# Nanobody substitutions against dTDP-4-dehydrorhamnose 3,5-epimerase

The target was a bacterial dTDP-4-dehydrorhamnose 3,5-epimerase.

Target sequence: MQSLDKNQIFESVRTDLFVQNYQKPEQIEGVKIVQFKQFTGEDGTFEDMIRLDDTGHLQLFPDFQLKQINRSKVLAGTVKAWHIHFNQEDLWYVPPEDHMILGLWDTRENSTTKDVKMRVVMGAGMSQWVYVPRGVAHGVVNVNNKTGTIIYLVNQQYDINQPDEYRLSWDKAGKDFWEIKKG

Starting nanobody, numbered sequentially rather than by an antibody scheme: QVQLQESGGGLVQPGGSLRLSCSASGSIFDILPMGWYRQALGKQRELVANILNNGDAYYIDSVKGRFTISRDNAKNMVYLQMNSLKPEDTAVYFCNALGAPGSGVPGRQNYWGQGTQVTVSS

The two are predicted to dock like this:
Amino acid sequence: MQSLDKNQIFESVRTDLFVQNYQKPEQIEGVKIVQFKQFTGEDGTFEDMIRLDDTGHLQLFPDFQLKQINRSKVLAGTVKAWHIHFNQEDLWYVPPEDHMILGLWDTRENSTTKDVKMRVVMGAGMSQWVYVPRGVAHGVVNVNNKTGTIIYLVNQQYDINQPDEYRLSWDKAGKDFWEIKKG
Amino acid sequence: QVQLQESGGGLVQPGGSLRLSCSASGSIFDILPMGWYRQALGKQRELVANILNNGDAYYIDSVKGRFTISRDNAKNMVYLQMNSLKPEDTAVYFCNALGAPGSGVPGRQNYWGQGTQVTVSS
């Protein structure tokens, strides 16, 4: 197969050519991602998402004390951010048939990764749990054209008299943080 | 048919060390956590330590700093290095793995070894 000379691309395009630079994403201290297998057959799919052992520990996250399980729906194109908990820890799951970006922002003063931000693709054919430590701000954008589902486990039950749910404006980390990457 | 095989138990003096090993059968697939549980006489079995296939490890408080869990994914092996042993560590130690019983079988189940006795006595 013959190759083209760069001059065979006309100048107004040629001067804007670049080579993509794939840098490793930064990681927030204490965030954990555990992938697990979805089994597919003729009759559908199956996932054993999480199990407790005989001693009551979550086998994938033994130090996580499960207290409440939540399901949330996110409308197409919707951003739901930012959420911060002072005591609560979260485990987040998005079904593989959905497509969301989980945003994480380390707002902890004494963290080795203070002010680091992460974007984690969730769903999109993957099955995974994402552990979110207390003090790490989090939110999602649904990048699909249909309503999506989040299932999340928490280590504290909601208490209306002492709620551990604090917010920052969705655009506090910049308006462009939630934009879908343009390829 | 033995699906998990432990070794390395025995009698040791307080302050001593032992290293437990566990081999998972090649008939167990998609193993995520491997771990060690122990059961002292007259007590319920308790988690001691576990380790995910990515190397993330958890320990109960009473063994933290003394025990180290490690894993060789290529060999389906898990190890428990037990240092500074105390009489209260005396128990039968069981290897555990959460894995699939076959390549075409959906889901995972827990597999247990037969146990190996650890005795710490002065």

All structures and changes in binding were computational predictions, and none was checked by experiment.

(1) Changing binder aspartate 30 to glycine, in CDR1, gave a candidate that scored below the starting design. Neither molecule could be placed reliably on the target, so contacts could not explain the difference. The starting design remained the parent.

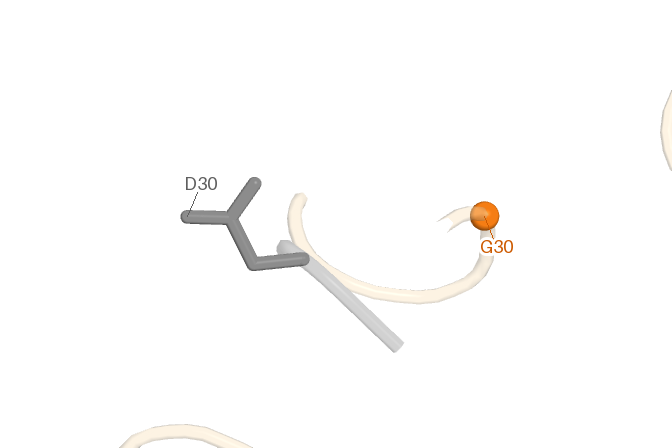
Aspartate 30 to glycine, with the old binder overlaid on the new pose, the old residue gray and the new orange; target residues, blue elsewhere, are too distant to appear. These views use one predicted model apiece and draw its polar contacts as dashes; the description keeps to bonds found in a majority of the models.

(2) Substitution of glycine 107 to histidine, in CDR3, was disfavored by the calculation. It put a bulky ring at a flexible loop position, but with the binding mode uncertain before and after, the cause was unresolved. Gly107 was kept.

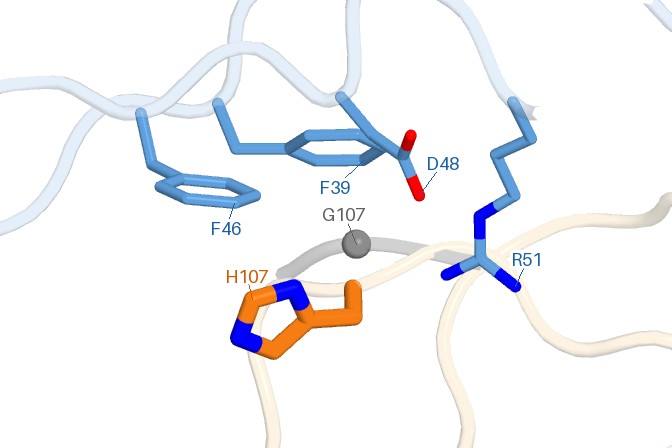
Glycine 107 to histidine, with target Phe39, Phe46, Asp48 and Arg51.

(3) Changing proline 33 to alanine, in CDR1, was predicted to stabilize the complex. The nanobody now had a defined position, with Ala33 just grazing target Gln59 and Leu60. Such slight contact suggested an indirect benefit, perhaps from releasing proline's constraint on the backbone. This candidate became the parent.

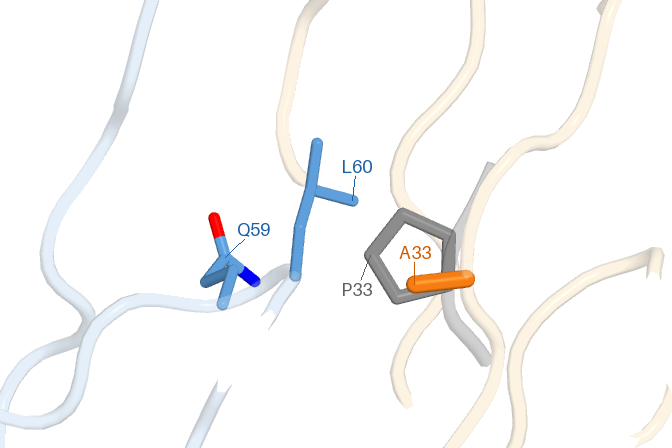
Proline 33 to alanine, with target Gln59 and Leu60.

(4) A candidate changing aspartate 30 to tyrosine scored far below the new parent and was dropped. Asp30 had made marginal contact with target Lys37, whereas the variant had no dependable docking arrangement. Losing a negative charge near the lysine may have contributed, as may the ring's bulk.

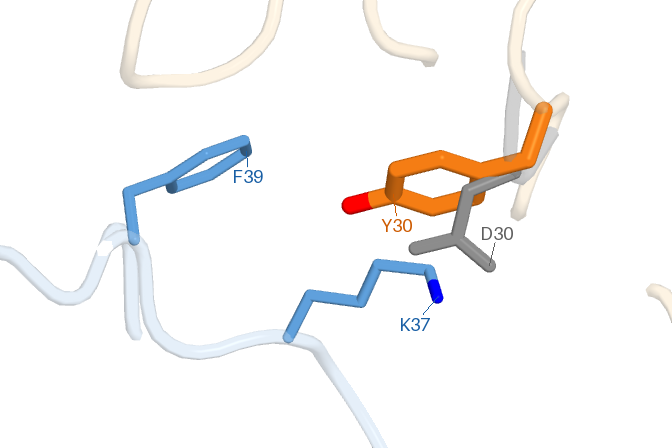
Aspartate 30 to tyrosine, with target Lys37 and Phe39.

(5) Substitution of arginine 108 to glutamate, in CDR3, left predicted binding about unchanged. Arg108 had packed against target Phe39 and Asp48, formed a salt bridge with Asp48, and hydrogen-bonded through its own backbone to Asp48 and Arg51. Glu108 kept all but the salt bridge. Elsewhere, binder Tyr37 lost its packing against target Thr55, and binder Asn96 its hydrogen bond to target Gln59. Tolerance of the charge reversal suggested that the salt bridge added little. The parent was retained.

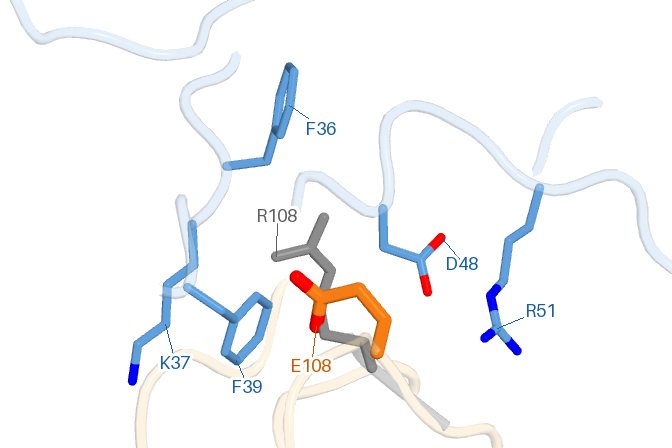
Arginine 108 to glutamate, with target Phe36, Lys37, Phe39, Asp48 and Arg51.

(6) Changing leucine 32 to glycine, in CDR1, was predicted to destabilize the complex greatly. Leu32 had rested against target Phe36 and Leu60, and without it the nanobody's placement became uncertain. The leucine, which was kept, probably covered a hydrophobic patch that glycine left exposed.

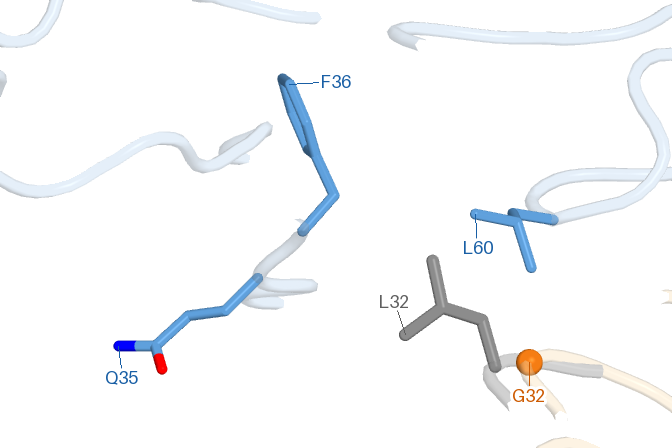
Leucine 32 to glycine, with target Gln35, Phe36 and Leu60.

(7) Substitution of asparagine 110 to tyrosine, in CDR3, was far inferior by the score and was discarded. Asn110 had hydrogen-bonded to target Gln59, but no reliable complex emerged with tyrosine. The long aromatic side chain was probably unable to reproduce the short amide's bonding geometry.

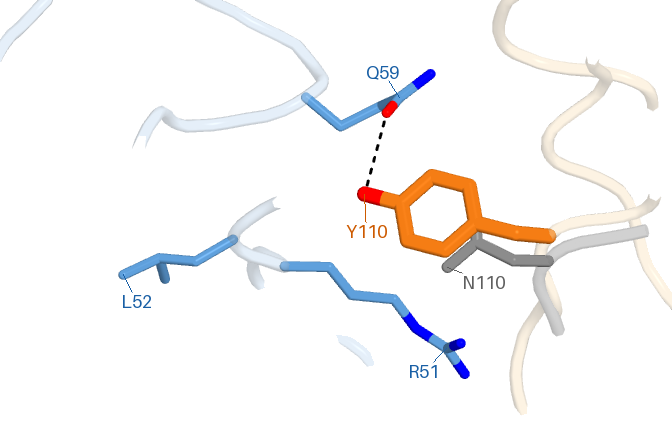
Asparagine 110 to tyrosine, with target Arg51, Leu52 and Gln59.

(8) On changing glycine 107 to aspartate, predicted binding was much weaker. Gly107 had lightly contacted target Phe39, Phe46 and Asp48, while the variant lacked a clear binding mode. A carboxylate would plausibly be unwelcome beside two aromatic rings and another acid, and the loop may have needed glycine's flexibility. The parent was unchanged.

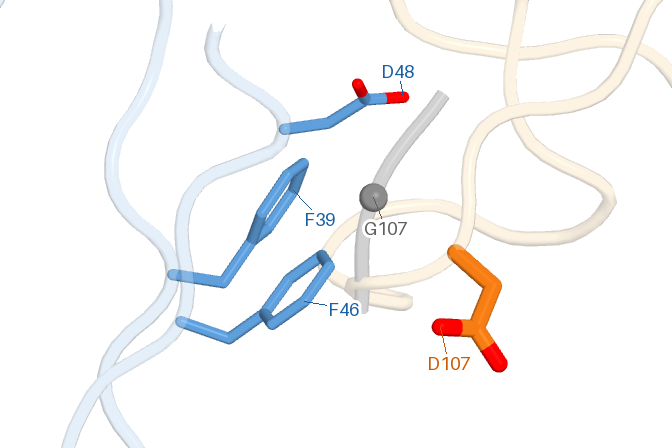
Glycine 107 to aspartate, with target Phe39, Phe46 and Asp48.

(9) Substitution of aspartate 30 to glutamine was strongly disfavored by the calculation and was not kept. The parent's light contact with target Lys37 gave way to an uncertain placement. Glutamine is polar but neutral, so polarity alone appeared not to replace the short acidic side chain.

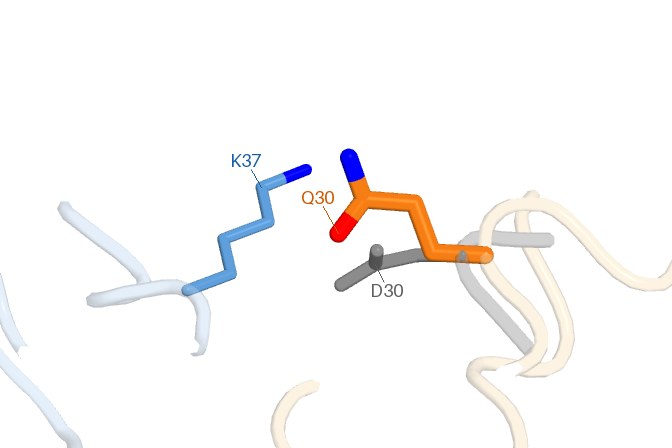
Aspartate 30 to glutamine, with target Lys37.

(10) A candidate changing asparagine 50 to glutamate, in CDR2, scored below the parent. Asn50 had lain against target Pro62, whereas the variant could not be positioned with confidence. A longer, charged side chain may have been hard to accommodate against the nonpolar proline ring. Asn50 stayed.

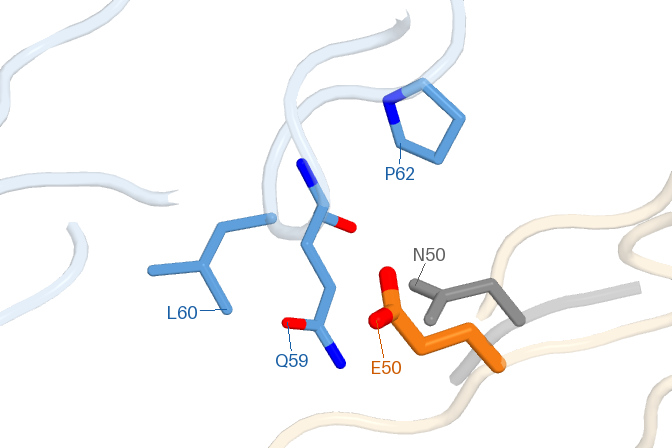
Asparagine 50 to glutamate, with target Gln59, Leu60 and Pro62.

(11) Changing aspartate 30 to glycine, this time in the Ala33 parent, made predicted binding much weaker. Asp30 had bordered target Lys37, and its removal left no well-defined complex. Tyrosine, glutamine and glycine differ widely in size, so their shared loss of negative charge was the simplest inference. Asp30 was retained.

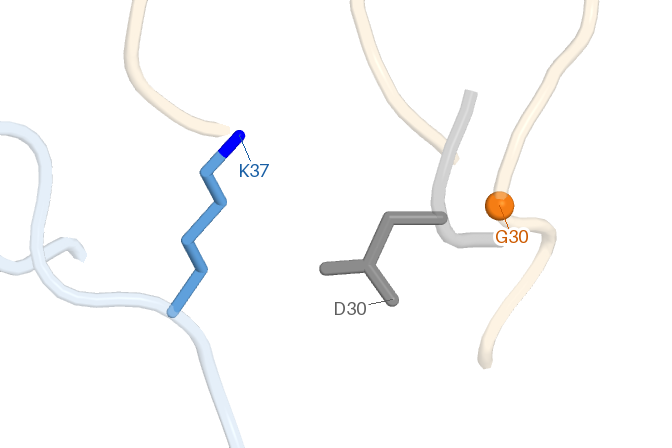
Aspartate 30 to glycine, with target Lys37.

(12) Substitution of arginine 108 to glutamine scored about level with the parent and was not adopted. Gln108 kept the backbone hydrogen bonds to target Asp48 and Arg51 and the packing against Asp48, but lost the salt bridge and the packing against Phe39. Binder Tyr37 and Asn96 again lost their contacts with target Thr55 and Gln59. The backbone bonds, common to arginine, glutamate and glutamine, may have accounted for their similar standing.

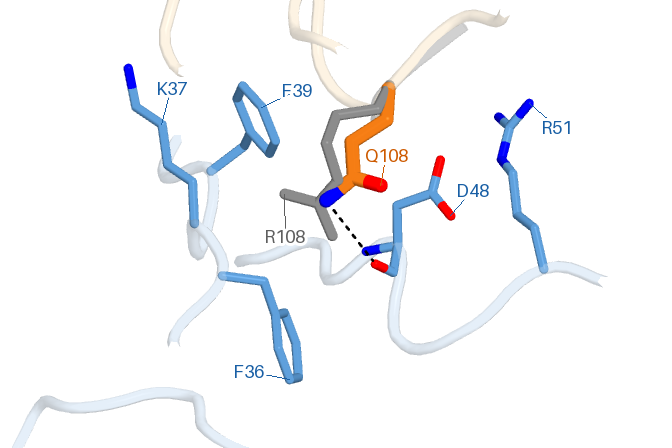
Arginine 108 to glutamine, with target Phe36, Lys37, Phe39, Asp48 and Arg51.

(13) Changing arginine 108 to tyrosine was predicted to stabilize the complex greatly. Tyr108 preserved the backbone hydrogen bonds and the packing against target Phe39 and Asp48. It added packing against target Phe36 and Lys37 and a hydrogen bond to the Lys37 backbone. The salt bridge disappeared, as did the same contacts of binder Tyr37 and Asn96. A ring suited to the phenylalanines, carrying a hydroxyl able to reach the target backbone, probably explained the gain. This candidate became the parent.

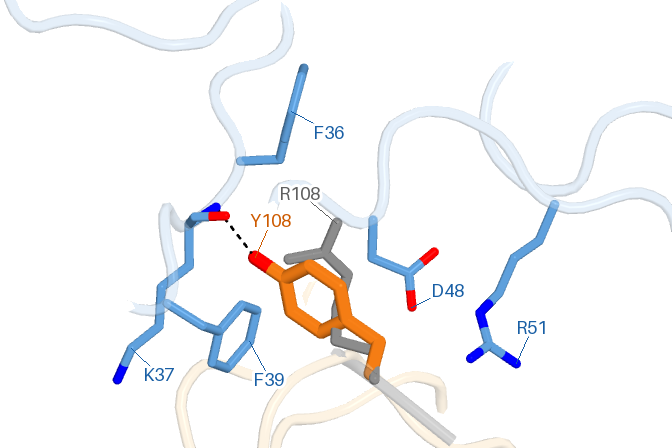
Arginine 108 to tyrosine, with target Phe36, Lys37, Phe39, Asp48 and Arg51.

(14) A candidate changing leucine 98 to lysine, in CDR3, scored far below that parent and was dropped. Leu98 had brushed target Arg51, Gln59 and Leu60, while the variant had no trustworthy placement. Repulsion from Arg51, or partial burial of a charge near Leu60, could have been responsible.

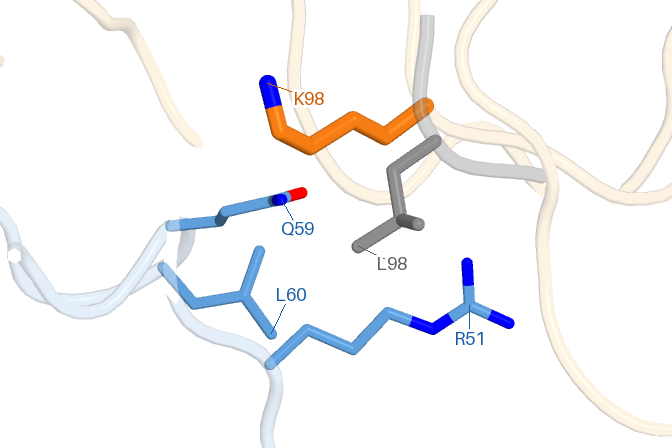
Leucine 98 to lysine, with target Arg51, Gln59 and Leu60.

(15) Substitution of leucine 52 to isoleucine, in CDR2, was superior by the score. Both residues packed against target Val34 and Leu60, and binder Tyr108 lost its packing against target Lys37, so the contacts did not explain the gain. Branching nearer the backbone may have fitted this hydrophobic surface better. Ile52 was carried forward.

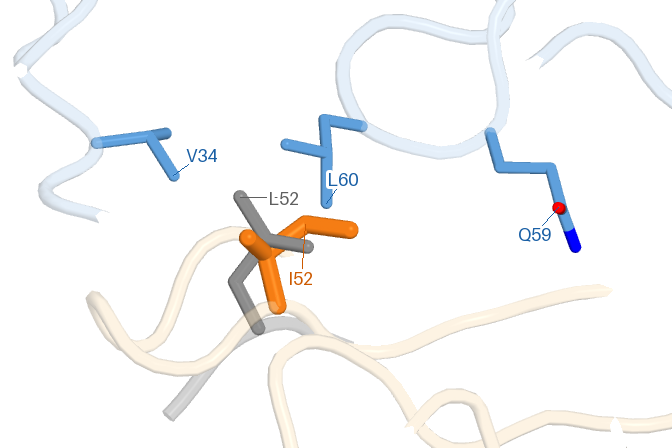
Leucine 52 to isoleucine, with target Val34, Gln59 and Leu60.

(16) Changing alanine 100 to methionine, in CDR3, was strongly disfavored by the calculation. Met100 kept alanine's packing against target Phe39 and also reached Lys37. Binder Asn96 regained its hydrogen bond to target Gln59, but framework Tyr37 lost one to target Asp53. The larger residue may have shifted the nanobody, although the contacts did not clearly account for so large a penalty. Ala100 was kept.

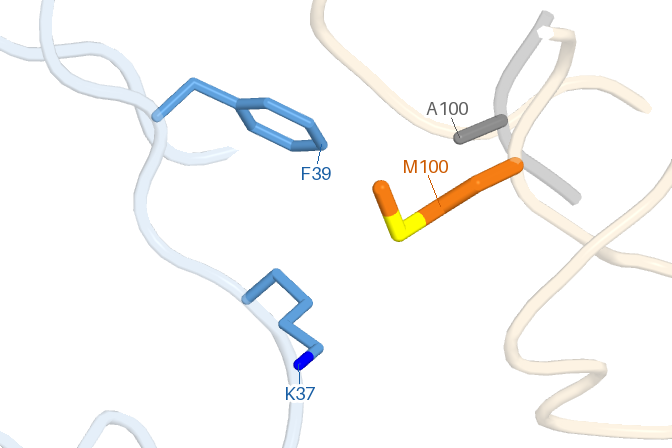
Alanine 100 to methionine, with target Lys37 and Phe39.

The best design was candidate 15, which combined proline 33 to alanine, leucine 52 to isoleucine and arginine 108 to tyrosine. It scored far above the starting nanobody, and its interface was modelled with confidence.

Final sequence: QVQLQESGGGLVQPGGSLRLSCSASGSIFDILAMGWYRQALGKQRELVANIINNGDAYYIDSVKGRFTISRDNAKNMVYLQMNSLKPEDTAVYFCNALGAPGSGVPGYQNYWGQGTQVTVSS

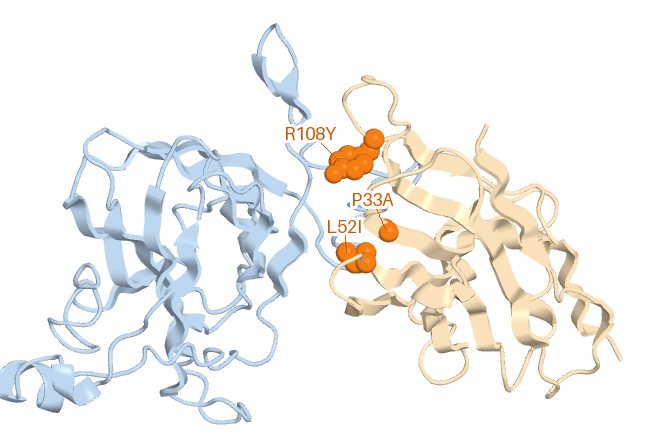
The final complex, with the target pale blue, the binder pale orange and side chains differing from the start as orange spheres.

Overall, the predictions favored a binder that covered the target's hydrophobic residues with well-fitted side chains. Tyr108 lay against target Phe36 and Phe39 while hydrogen-bonding to Lys37, Asp48 and Arg51. Aliphatic Leu32 covered target Phe36 and Leu60, and Ile52 covered Val34 and Leu60. Binder Ala100 and Pro106 also met target Phe39, and alanine was preferred to proline at binder position 33.

Around this core, the calculation favored short polar side chains: Asp30, which formed a salt bridge with target Lys37 in the final model, and Asn50 and Asn110, which hydrogen-bonded to target Gln59. Binder Tyr37, Asn53 and Asn54 supplied further hydrogen bonds, and Leu47 and Tyr58 packed against target Pro62, but none of these was varied. The predictions argued against neutralizing Asp30, removing the Leu32 side chain, placing bulky residues at binder positions 100, 107 or 110, and introducing an acid at 50 or 107 or a lysine at 98.